Q: What is the target?

A: A DUF695 domain-containing protein from Gammaproteobacteria, or possibly one domain of it. The site spans several strands, a loop and a helix.

Q: The target sequence is: MELKEDKWSVASGEKGGARIIYRYRSSIAENVVKNDYSTMIVISWDFDGSNSNGLPYGEINDRQQLLEGQLDWLDDPEYSYLTQVVTGNGRKEWLWYVKDCGVWMEKLNESLSKQPVFPIAIDFYDEPEWETYSRFVAWAPKI

The starting minibinder is: RKLRKFRVLRIERDDDDDDGTLRVFLEPIDDDDDAAGAVLENILTELEALPGANRAFGPTFVGDRVIISIPSGVSLEDVLRALRRYAEVYVPQ

A model of the two together, with the target as the first chain:
Amino acid sequence: MELKEDKWSVASGEKGGARIIYRYRSSIAENVVKNDYSTMIVISWDFDGSNSNGLPYGEINDRQQLLEGQLDWLDDPEYSYLTQVVTGNGRKEWLWYVKDCGVWMEKLNESLSKQPVFPIAIDFYDEPEWETYSRFVAWAPKI
Amino acid sequence: RKLRKFRVLRIERDDDDDDGTLRVFLEPIDDDDDAAGAVLENILTELEALPGANRAFGPTFVGDRVIISIPSGVSLEDVLRALRRYAEVYVPQ
């Protein structure tokens, strides 16, 4: 067996009175050098969840799944790791750790070039030690 | 792209609850953990968005099985509709 132990988990809970659904890598292979993927990219999508307990519903959810599907191939050690997807309170976020921000953005634009425009914002953070992910995974058993 | 990564083993009402919490038992179809997680997220998202969904539904993991606990305020018809989009459902006659 390879030493790579990628595992995914899903949990649903409440945070600050809002329903939140988490999908996340519960473990990452020990041979991953986090400092090689030192930029955290957050893709976020705000939507009207007022009639759906803050969760995406119908066409909104379908469009969010389409976006995710177009980017699935980037979840590969050559480019990046998708580590967390956080959904609720009228917002969905995909958190990525990427090797080269310029290359990653070029590939994202390529991947979405034939799609309708998605109402997303993209934010960048310097995280060579993956602090956001590490804090989340330490907290996740308490959900 | 929607994929079916689970099979519904059974749906049962909690006998200790007068209004009856529904428990949905899911079993993964294959060992693709990443894709199964995405499908489970969709199942929970659609179910917890429904009228009557007044709390989180789980999931609870018991071995390979996934249990979703649905409050009685959510209609069985709505539950089955959501499950059929993401799981293999055999509906008893």

How do they meet?

A: The binder's first helix and the following loop lie across the target's strands, around V10, S12, R19 and R23. Every structure here, and every gain, loss or tie, is computed rather than measured.

Q: Binder E48, in the first helix, hydrogen-bonds to target S12 and forms a salt bridge with R19. Would E48D hurt the binder's grip?

A: Yes, predicted binding weakens greatly. Aspartate keeps the salt bridge but loses S12, and binder A53 and A56 lose their target contacts. The shorter side chain may unsettle that loop.

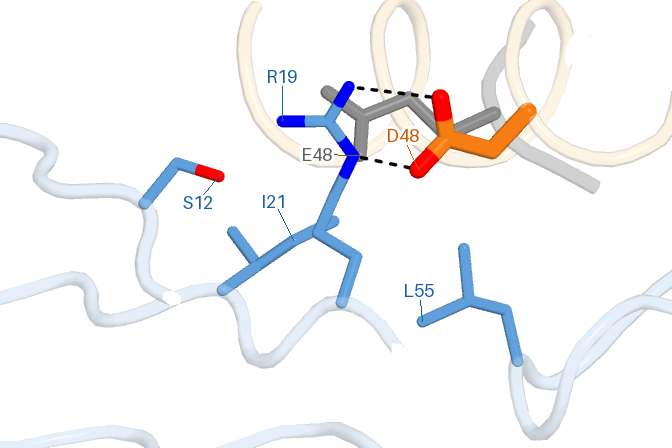
E48D near target S12, R19, I21 and L55, with the old side chain gray, the new one orange and target residues blue. The close-ups each come from a single predicted structure, whose polar contacts are dashed; some don't hold up in repeat predictions, and the text doesn't count them.

Q: Binder E46, in the same helix, grazes target N61. Is E46D going to bind worse?

A: No, it is predicted to bind better, and becomes the running best. D46 only brushes Y57 and N61, but binder A49 now packs against Y57, so the helix may sit more snugly.

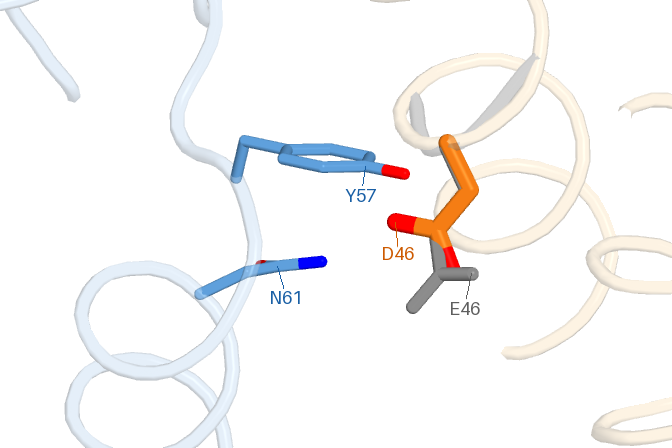
E46D beside target Y57 and N61.

Q: Binder R85, in the second helix, forms a salt bridge with target D62. With R85Y, would the binder hold more firmly?

A: No, far less firmly in the prediction. Tyrosine finds no stable partner, and binder Y86 loses its hydrogen bond to Q65. The charge pair probably anchors this helix.

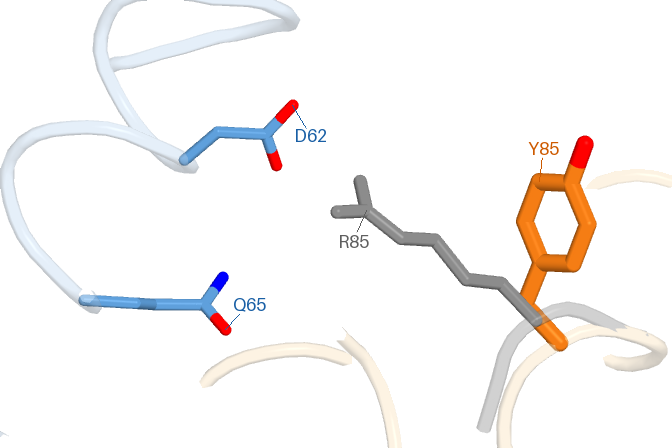
R85Y with target D62 and Q65.

Q: Binder L40, in the first helix, rests against target V10. Is L40F an improvement over the running best?

A: No, it is a large predicted step backward. Phenylalanine still meets V10, but binder P59 loses V10 and A38 loses R23. The ring may crowd its neighbors away.

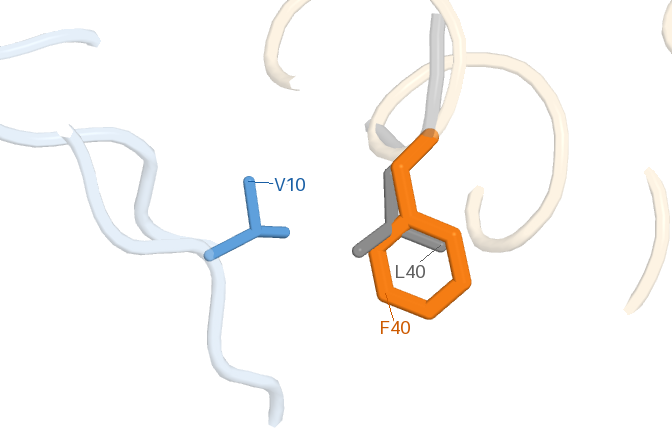
L40F beside target V10.

Q: Binder F61, in a strand, skims target S9 and V10. Would F61P hurt binding?

A: Yes, severely, by prediction. Proline makes no lasting contact, and binder A53 and A56 disengage. Lacking a backbone NH, it may distort the strand and preceding loop.

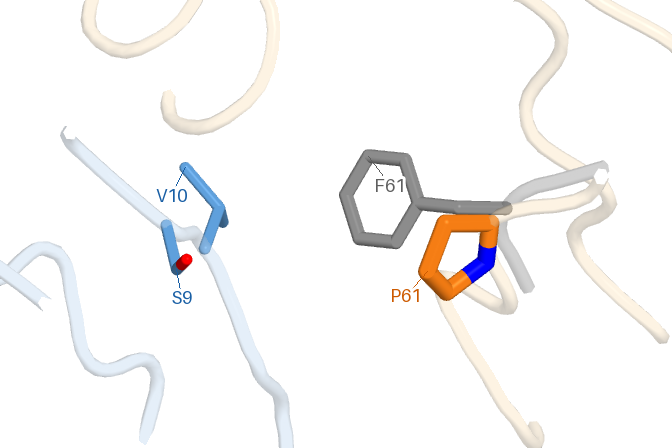
F61P near target S9 and V10.

Q: Binder E41, in the first helix, forms salt bridges with target R23 and K92. Is E41D going to bind worse?

A: Yes, far worse in the prediction, with no reliable placement on the target. The charge is unchanged, so glutamate's extra reach probably matters.

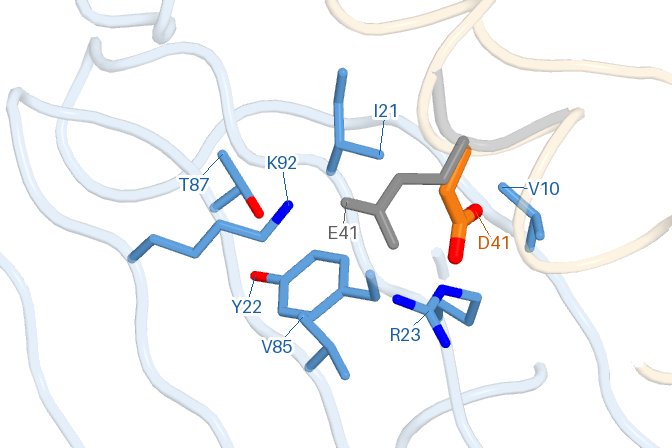
E41D overlaid on the running best's pose, among target V10, I21, R23, T87 and K92.

Q: Binder E48 still engages target S12 and R19. With E48V, would the grip be firmer?

A: No, it is predicted to be about as firm, so E48 stays. Valine gives up the S12 hydrogen bond and salt bridge but packs against R19 and L55, while binder L44 reaches I21. Nonpolar packing may compensate, and charge seems dispensable here.

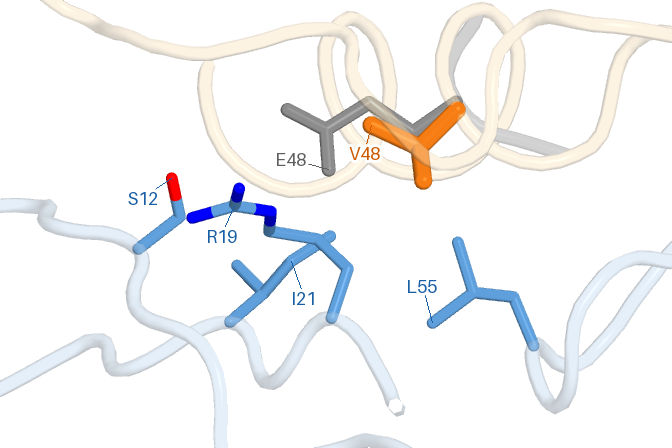
E48V with target S12, R19, I21 and L55.

Q: Besides E48 at target S12 and R19, binder A49 packs against S52, L55 and Y57, and Y86 hydrogen-bonds to Q65. Is E48D/A49S/Y86A an improvement?

A: No, it is a major predicted setback, without a dependable pose. E48D was damaging alone, so the other substitutions cannot be judged.

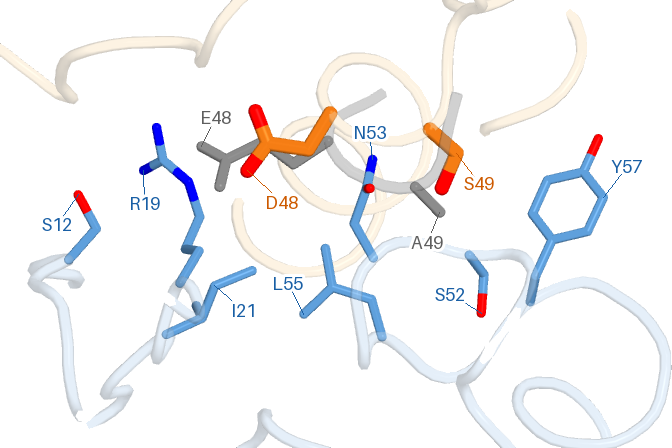
E48D/A49S near target S12, R19, S52, L55 and Y57.

Q: In the binder's first helix, G37 grazes target V10 and R23, and N42 hydrogen-bonds to Q65. Loop residue G58 bonds backbone to backbone with S12. Would G37M/N42S/G58P hurt the grip?

A: No, it is predicted to improve it, and becomes the running best. M37 lies across W8, S9 and V10, serine keeps the Q65 bond, and proline loses the backbone bond. Methionine plausibly fills space that glycine left empty, but no substitution can be credited alone.

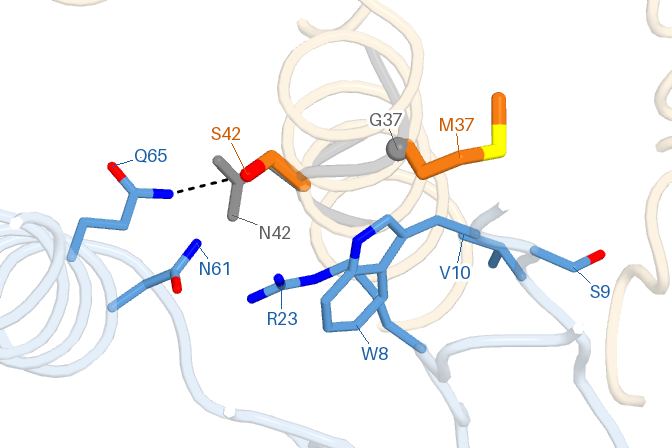
G37M/N42S with target W8, S9, V10, R23, N61 and Q65.

Q: Binder L40 still packs against target V10. Is L40Y going to bind worse?

A: Yes, much worse, by prediction. Tyrosine hardly reaches V10, and binder S42 and Y86 lose their bonds to Q65. As with phenylalanine, an aromatic ring seems to fit poorly.

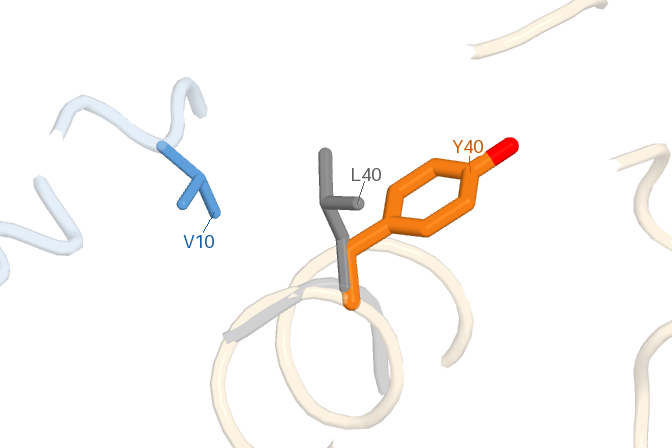
L40Y beside target V10.

Q: Binder E48 contacts target S12, R19 and I21. In the loop, F57 brushes S12 and P59 covers V10 and A11. Would E48T/F57Y/P59K hold more firmly?

A: No, far less firmly, as modelled. T48 and Y57 of the binder pack against R19, but K59 has no steady partner, and A53 and A56 lose contact. The loop may be displaced, though the responsible substitution is unclear.

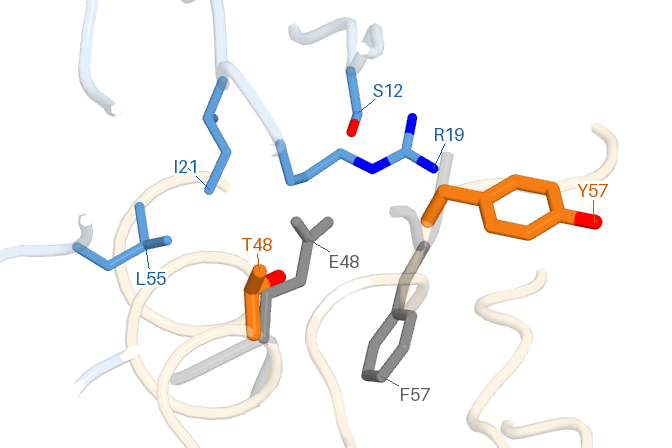
E48T/F57Y near target S12, R19, I21 and L55.

Q: Binder L40 meets target V10, A49 meets S52 and Y57, and the backbone of loop residue A53 bonds to R19. Is L40N/A49V/A53L an improvement?

A: No, the prediction is far worse and yields no trustworthy pose. A polar group against V10, or extra bulk at either alanine, could be responsible.

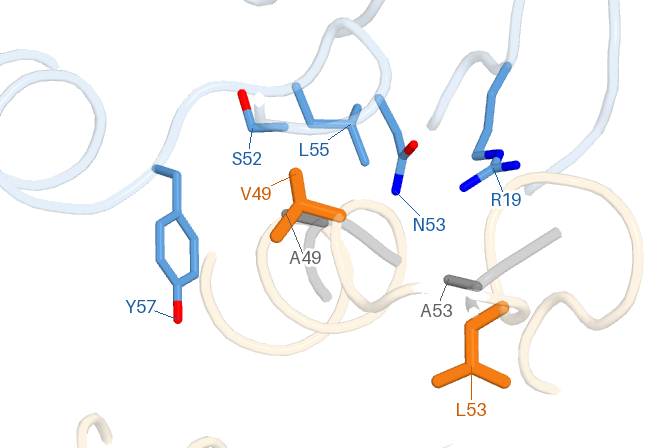
A49V/A53L overlaid on the running best's pose, near target R19, S52, L55 and Y57.

Q: Binder M37 covers target W8, S9 and V10. Would M37W hurt binding?

A: No, predicted binding holds steady, and M37 stays. Tryptophan covers the same residues, though binder D33 loses its bond to the backbone of W8. This spot apparently accommodates bulk without rewarding more.

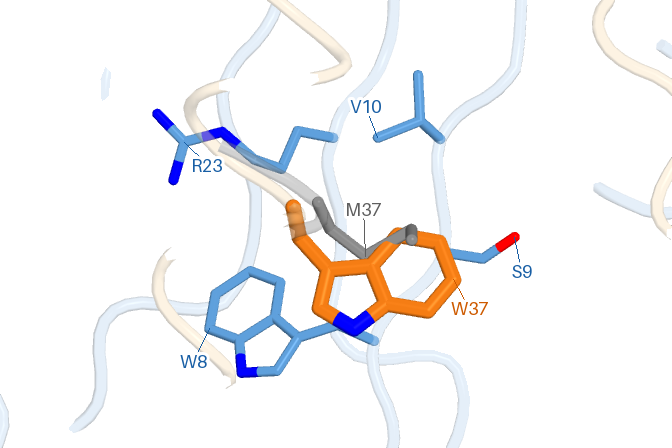
M37W with target W8, S9, V10 and R23.

Q: Binder E48 bonds to target S12, while in the loop A56 nestles against S12 and G13 and P58 skims S12. Is E48T/A56L/P58I going to bind worse?

A: Yes, far worse in the prediction. T48 loses the S12 bond, L56 shifts toward E14 and R19, I58 has no stable contact, and binder P59 leaves A11. Larger loop residues may spoil the fit, but their effects are not separable from E48T.

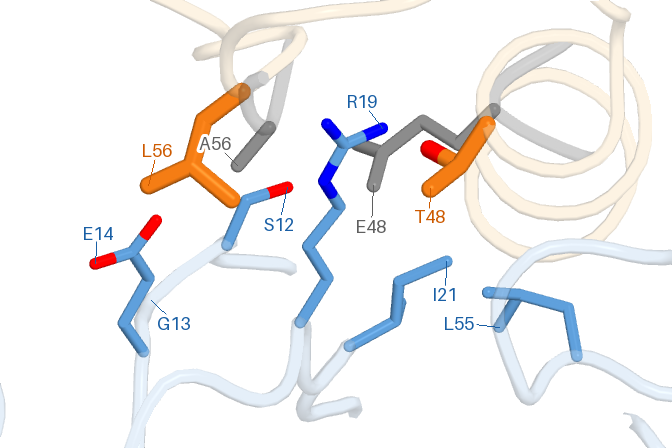
E48T/A56L near target S12, G13, E14 and R19.

Q: Binder D34, in the first helix, touches target W8 and sits near the like-charged D75. A56 meets S12 and G13, and P59 meets V10 and A11. Would D34S/A56M/P59N hold more firmly?

A: No, much less firmly, by prediction. Serine keeps W8 and removes the repulsion, but M56 trades S12 for R19 and N59 only skims the strand. Lost loop packing may outweigh any relief.

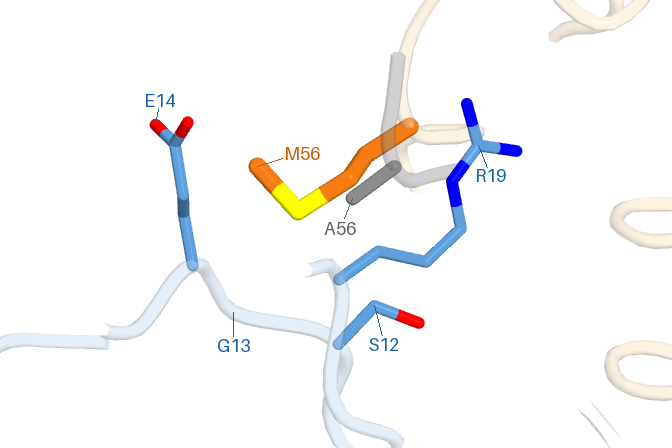
A56M with target S12, G13, E14 and R19.

Q: Among the binder's loop residues, K2 touches target Q65, L50 grazes N53 and Y57, and A53 bonds to R19 through its backbone. Is K2E/L50A/A53I an improvement?

A: No, it is a predicted step backward. A50 still grazes the target, but E2 and I53 lose contact, and binder E48 leaves R19 and I21. New salt bridges from binder R1 to E68 and D72 apparently do not compensate.

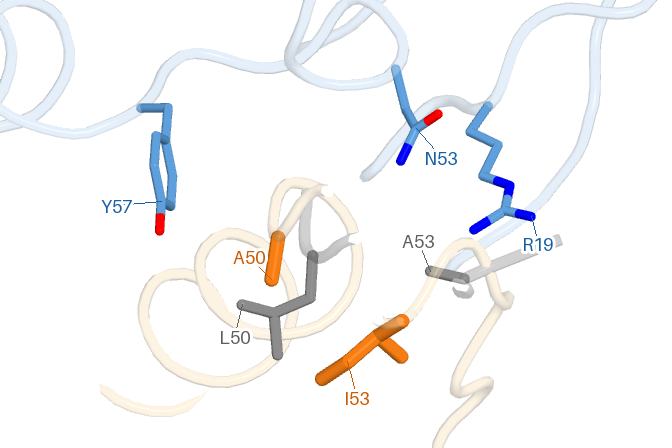
L50A/A53I near target R19, N53 and Y57.

Q: Binder A38, in the first helix, packs against target R23. Would A38K hurt the grip?

A: No, predicted binding is about unchanged, so A38 stays. Lysine keeps R23 and adds a salt bridge to D72, perhaps offset by binder D33 and D46 losing hydrogen bonds to W8 and N61.

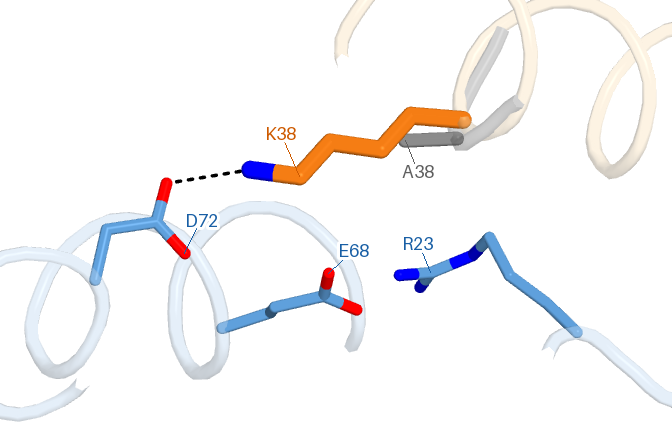
A38K with target R23, E68 and D72.

Q: Which design is best overall?

A: The one carrying G37M/N42S/E46D/G58P, predicted to bind far better than the start, with a confidently modelled interface.

Its sequence is: RKLRKFRVLRIERDDDDDDGTLRVFLEPIDDDDDAAMAVLESILTDLEALPGANRAFPPTFVGDRVIISIPSGVSLEDVLRALRRYAEVYVPQ

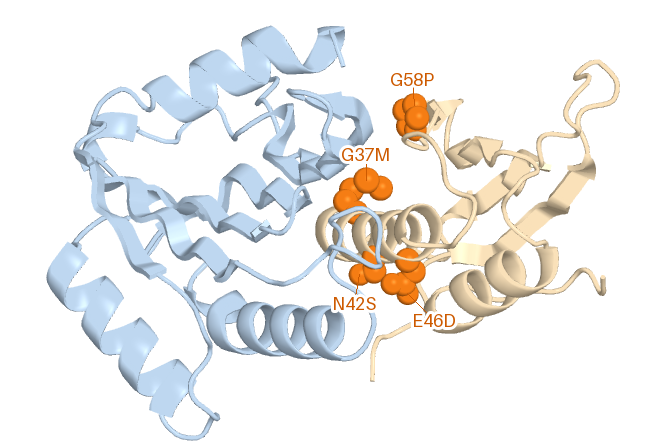
The final complex, target pale blue and binder pale orange, with side chains that differ from the start as orange spheres.

Q: What does this target want from a binder?

A: The predictions favor glutamate at binder position 41, reaching target R23 and K92, and arginine at 85, paired with D62. The target's W8 to V10 stretch suits methionine or tryptophan at 37 and leucine at 40. Aspartate beats glutamate at 46, near N61, while S42 and Y86 supply hydrogen bonds to Q65. Position 48, beside R19, accepts glutamate or valine.

Compact residues look preferable at 49, 53 and 56, as does proline at 59, although that evidence comes only from combined substitutions. The predictions argue against aspartate at 41 or 48, aromatic rings at 40, proline at 61 and tyrosine at 85.